Engineer: The target is single-stranded DNA-binding protein from Pasteurellaceae: MKDLSNYLLKVEILPDSKVVERSGVSEKTGKEWHIKTQQAYIHLGKPYPSEFKIKVPDGSEPYPEGFYYLHPLSFKVSSYLDNIQLNDIVLIPVDEY

The starting nanobody, numbered sequentially along its chain, is: QVQLVESGGGSVQAGGSLRLSCAASGSTVLDLYIGWFRQAPGKEREGVAALNPFLGTLYYANSVKGRFTVSLDNAKNTVYLQMNSLKPEDTALYYCAARPSIAIPGRKRGEYEYWGQGTQVTVSA

Analyst: Every structure and outcome here comes from computed predictions rather than measurements.

Engineer: Is the R109P variant, in the binder's CDR3, expected to keep, gain or lose binding?

Analyst: Likely to lose a great deal. R109 packs against target P64 and Y68, hydrogen-bonds to the backbone of E65, F67 and V94, and forms a salt bridge with D95. Proline lacks that reach and charge, which may be why the variant cannot be placed reliably.

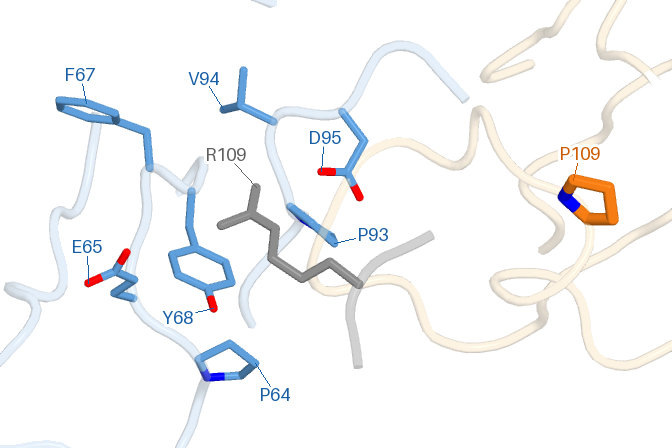
R109P on the parent's pose near target Y68 and D95, with the old side chain gray, the new one orange and target residues blue. Each close-up shows one of several predicted models, with close polar atoms joined by dashes; the discussion ignores those that don't recur across predictions.

Engineer: Explain whether Y33I, in CDR1, gains or loses affinity compared with the parent sequence.

Analyst: It loses predicted affinity. Y33 hydrogen-bonds to the backbone of target D95 and E96 and rests against E96 and Y97. Isoleucine has no hydroxyl and only grazes the last two. Nearby contacts also rearrange, with binder Y59 leaving target D95 and E96 for Y97.

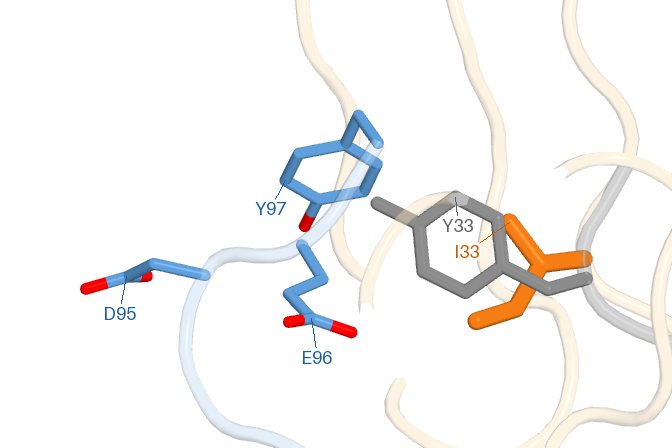
Y33I beside target D95, E96 and Y97.

Engineer: After I102T, in CDR3, does the binder hold the target more or less avidly?

Analyst: Less avidly, the prediction suggests. Both side chains touch target V90, but the smaller, polar threonine is probably a poorer partner for valine. Binder Y33 also loses both its hydrogen bonds to the target backbone.

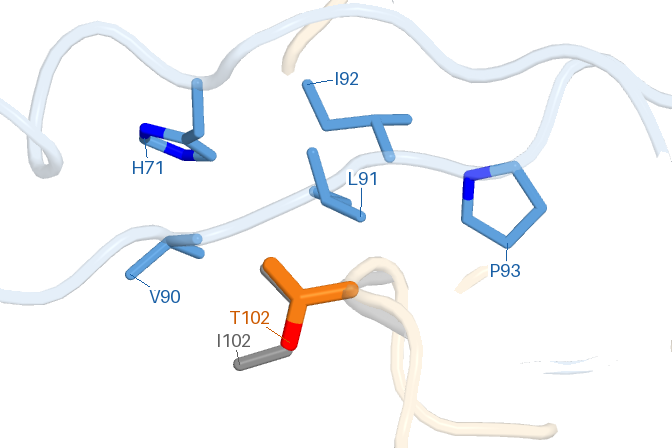
I102T beside target H71, V90 and I92.

Engineer: How does R109A stack up against the parent sequence?

Analyst: Far behind in predicted binding, with no dependable bound arrangement. Alanine removes the charged group without constraining the backbone as proline does, so the two variants together point to a need for the arginine side chain itself.

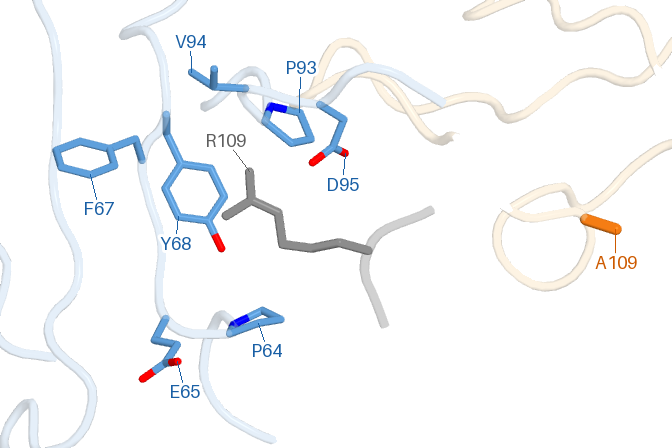
R109A on the parent's pose near target E65, F67, V94 and D95.

Engineer: Does combining I34T in CDR1 with S101V and G110L in CDR3 weaken or strengthen the association?

Analyst: It strengthens the modelled association, and this becomes the parent sequence. V101 packs against target I92, which serine only brushed. L110 lies against target E96, while position 34 makes no steady contact before or after. Binder R109 gains a salt bridge to target E96, although binder Y33 loses its hydrogen bonds. Added packing may explain the gain, but no single substitution can take the credit.

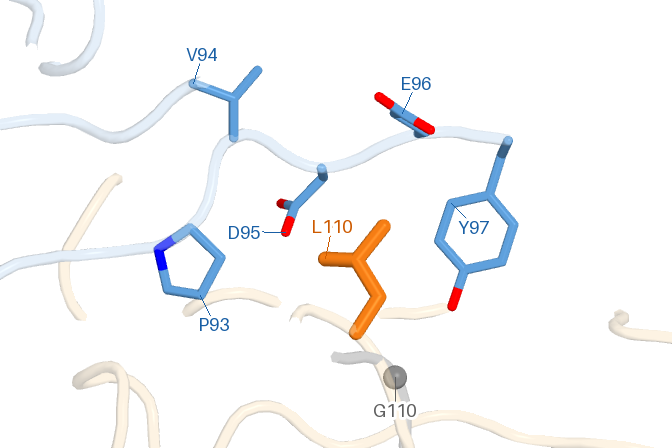
G110L beside target D95, E96 and Y97.

Engineer: Should A50M and T57F in CDR2, together with I102Y, keep, gain or lose binding?

Analyst: They are expected to lose it heavily. In the parent sequence, A50 has no steady contact, T57 meets target D3, and I102 meets target H71 and V90. All three grow, so crowding is plausible, but there is no trustworthy pose to show a cause.

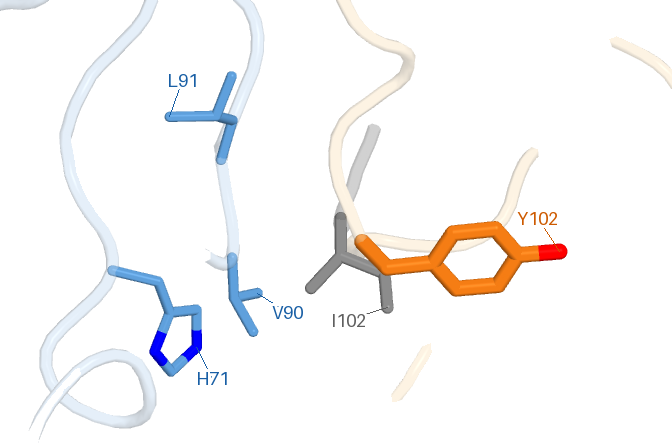
I102Y on the parent's pose near target H71, V90 and L91.

Engineer: Does L55I, in CDR2, gain or lose affinity?

Analyst: Neither; predicted affinity is about the same, and the parent sequence stays. Isoleucine keeps the backbone hydrogen bond with target L4 and the packing against Y69 and I92, while trading L4 packing for S5. The two hydrophobic isomers seem to do much the same job.

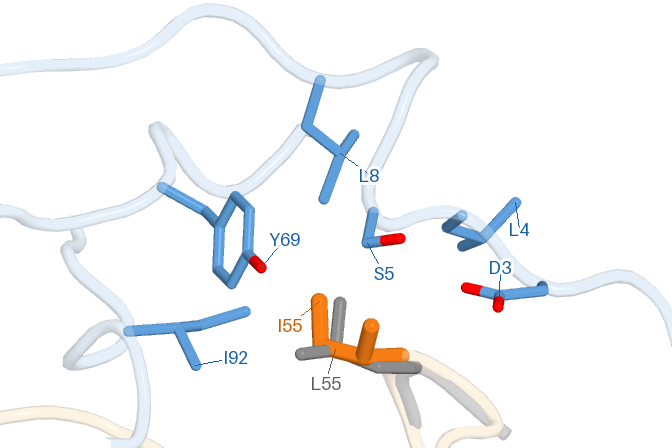
L55I among target L4, S5, Y69 and I92.

Engineer: After Y33V, is binding more or less avid?

Analyst: More avid, as modelled, so V33 is carried forward. Tyrosine's packing against target D95 gives way to a faint touch on Y97. Meanwhile binder N52 and T57 gain hydrogen bonds to target D95, and binder L110 packs against it. A small side chain may let these neighbours reach the aspartate. The earlier Y33I arose in a different parent, where tyrosine still had hydrogen bonds to lose.

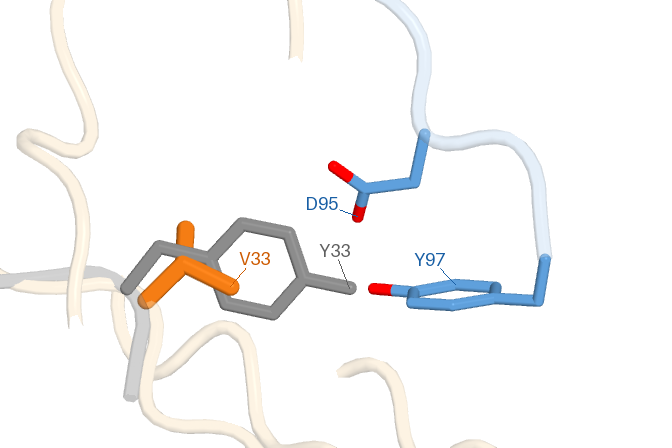
Y33V beside target D95 and Y97.

Engineer: Where does A103W, in CDR3, stand against the parent sequence?

Analyst: Behind it in predicted binding. A103 nestles among target Y63, Y68, L91 and P93. Tryptophan keeps the backbone hydrogen bond with L91 and most of that packing, but binder P105 loses target P57 and Y63, and binder G106 loses its bond to target E61. The large ring probably displaces the adjoining loop.

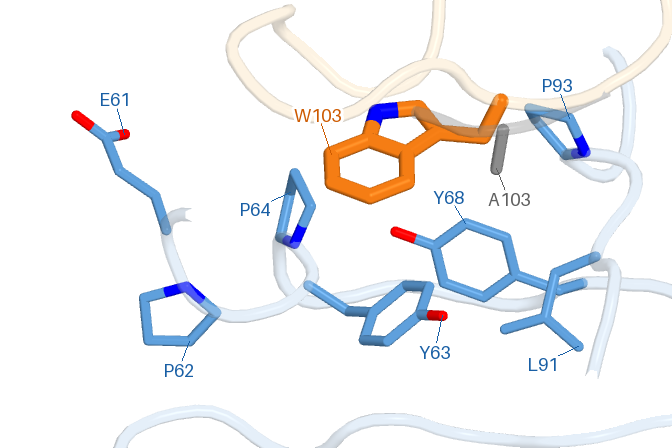
A103W among target Y63, Y68, L91 and P93.

Engineer: Do L55Y and Y59R in CDR2, with I104T in CDR3, weaken or strengthen the association?

Analyst: They weaken it greatly in the prediction. Y55 loses the backbone bond with target L4 and bonds to the backbone of P93 instead. R59 still meets target Y97, and T104 still only skims target Y63. Binder V101 and P105 lose target I92 and P57, respectively. The lost L4 pairing may matter, but the substitutions are not separated.

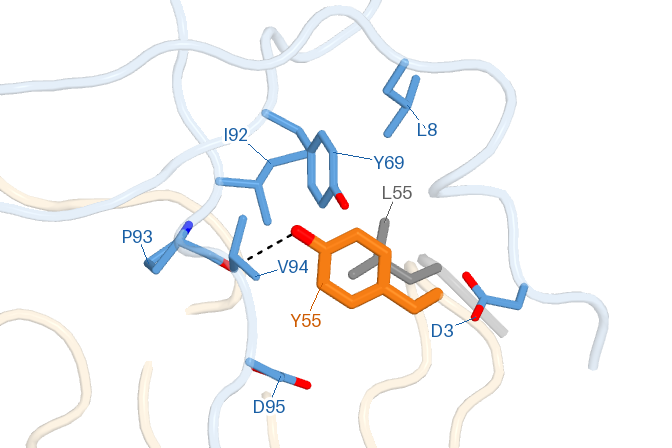
L55Y near target Y69, I92, P93 and D95.

Engineer: Is L110Q expected to keep, gain or lose binding?

Analyst: Likely to lose binding. Leucine's packing against target D95 and E96 is exchanged for a hydrogen bond to the V94 backbone, and binder I102 loses target H71. Packing here appears to be worth more than the new polar bond.

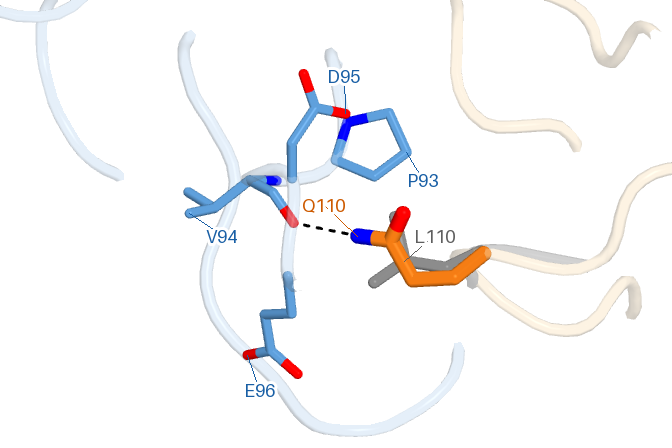
L110Q beside target V94, D95 and E96.

Engineer: Explain whether G106R, in CDR3, gains or loses affinity.

Analyst: It loses computed affinity. G106 makes backbone-to-backbone hydrogen bonds with target E61 and P62, whereas arginine hardly reaches E61 despite their opposite charges. Binder P105 also loses target P57. Glycine probably permits a close approach that a side chain disrupts.

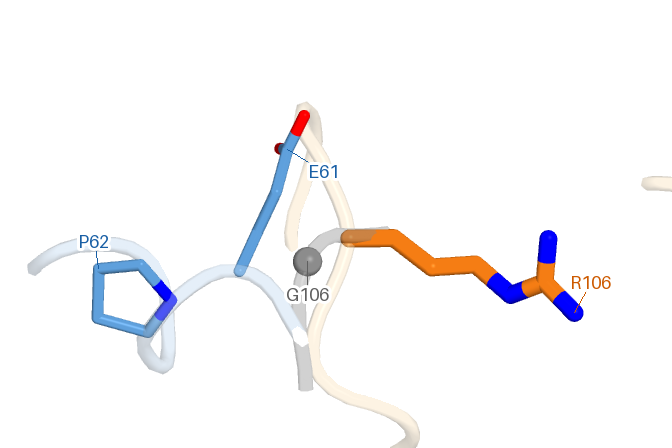
G106R beside target E61 and P62.

Engineer: With L51M, in CDR2, does the binder bind more or less avidly?

Analyst: Apparently neither; predicted binding looks unchanged, and L51 stays. Either hydrophobic side chain rests against target M1. Binder T57 loses its hydrogen bond to target D95 at no evident cost.

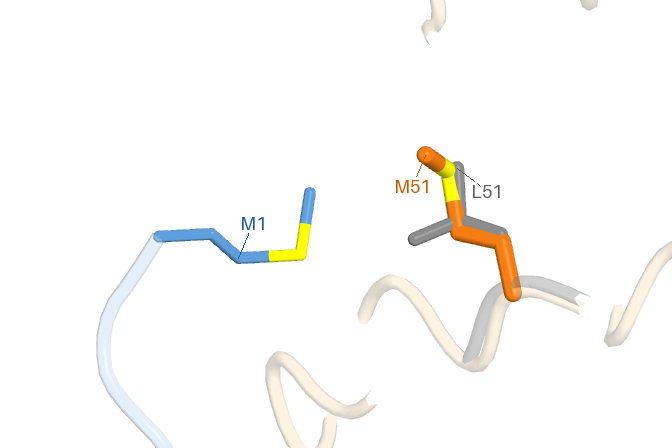
L51M beside target M1.

Engineer: How does L55V compare with the parent sequence?

Analyst: It comes out ahead on predicted binding and becomes the parent sequence. Valine keeps the backbone bond with target L4 and the packing against Y69, and adds S5. Isoleucine also reached S5 without a gain, so that contact alone does not explain it. The shorter side chain may simply fit better.

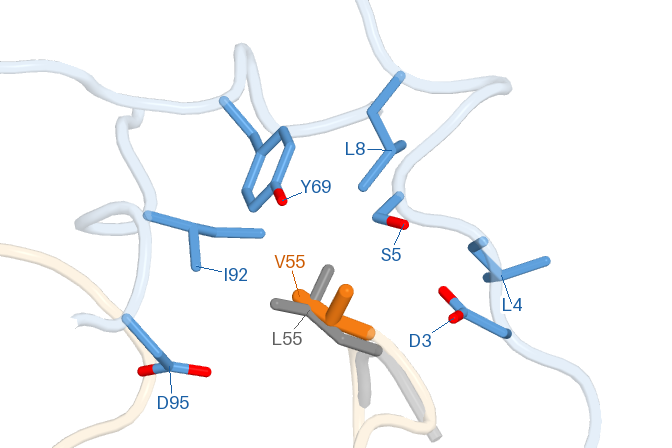
L55V among target L4, S5 and Y69.

Engineer: Does the variant with V33I, A50I and the CDR3 substitution P105F weaken or strengthen the association?

Analyst: It sharply weakens the predicted association. I33 only brushes target P93, and I50 keeps target Y97. Where P105 met only target Y63, F105 also spreads over target I54, V56, P57, S60 and P62. Yet binder N52 loses its bond to target D95, and binder R109 loses target P64 and F67. Those losses may outweigh the new packing, though no one substitution can be blamed.

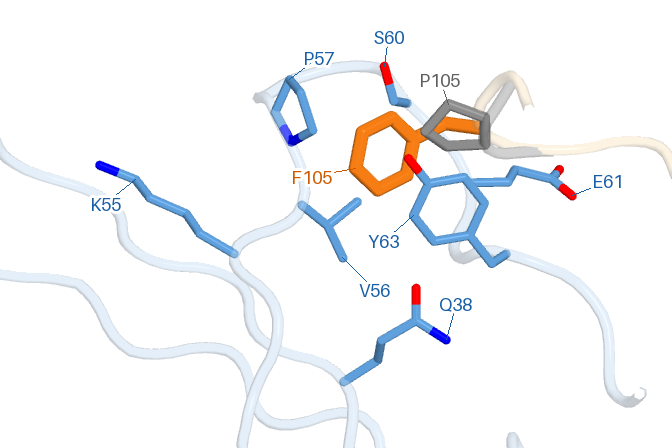
P105F near target V56, P57, S60 and Y63.

Engineer: Is I102Y alone expected to keep, gain or lose binding?

Analyst: Likely to lose binding. Tyrosine still meets target H71 and V90, and binder F54 gains target L8, so the contacts do not explain the drop. Taken with I102T, it suggests a preference for a medium-sized, nonpolar side chain.

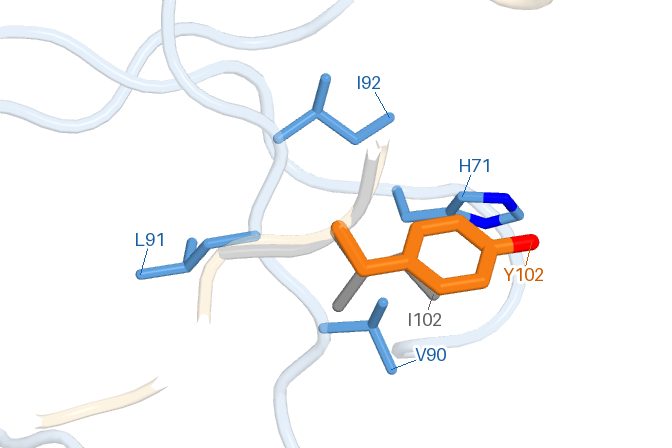
I102Y beside target H71 and V90.

Engineer: Does R107Y, in CDR3, gain or lose affinity?

Analyst: It loses a great deal of predicted affinity. R107 scarcely touches target P64, whereas tyrosine settles against P64, Y68 and P93. Binder R109 then loses its packing against target P64, G66 and Y68, so the ring seems to compete for that surface.

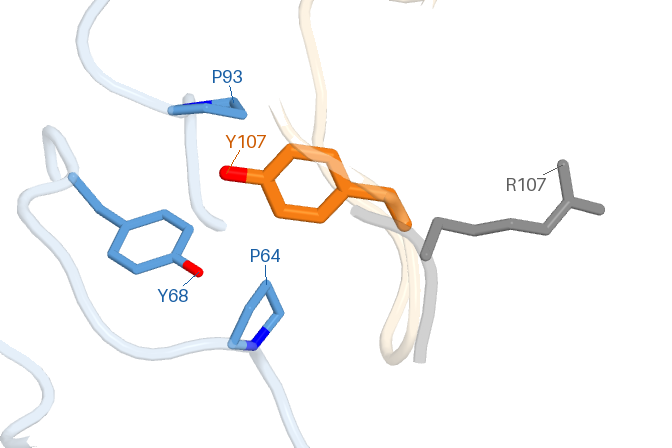
R107Y beside target P64, Y68 and P93.

Engineer: Which design is best overall?

Analyst: The one carrying Y33V, I34T, L55V, S101V and G110L. It has a confidently modelled interface and is predicted to bind far better than the start: QVQLVESGGGSVQAGGSLRLSCAASGSTVLDLVTGWFRQAPGKEREGVAALNPFVGTLYYANSVKGRFTVSLDNAKNTVYLQMNSLKPEDTALYYCAARPVIAIPGRKRLEYEYWGQGTQVTVSA

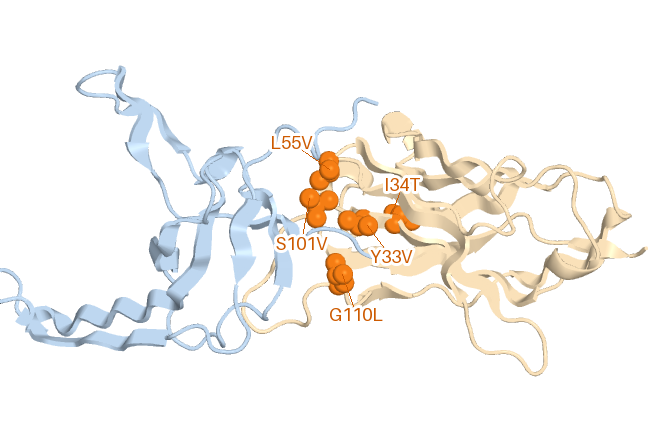
The final complex, with the target pale blue, the binder pale orange and side chains that differ from the start as orange spheres.

Engineer: What does this target want from a binder?

Analyst: The predictions favor an interface led by CDR3. Arginine at binder 109 lies across target P64 and Y68, bonds to the backbone of F67 and V94, and pairs with E96, while binder R99 pairs with target D95. A small alanine at binder 103 and glycine at 106 suit backbone pairing with target L91, E61 and P62. Aliphatic side chains at binder 101, 102 and 110 cover target I92, the H71 and V90 patch, and the D95 and E96 stretch, respectively.

Outside CDR3, they favor a compact hydrophobe at binder 55 that preserves the backbone bond with target L4. Beside it, binder F54, never varied, covers target H71, P72 and I92. In this background, valine at binder 33 appears to leave target D95 open to polar partners in CDR2.

They disfavor replacing binder R109 or G106, placing aromatic bulk at 102, 103 or 107, and making 102 or 110 polar. Extra packing tends not to pay when it displaces contacts that neighbouring residues already make.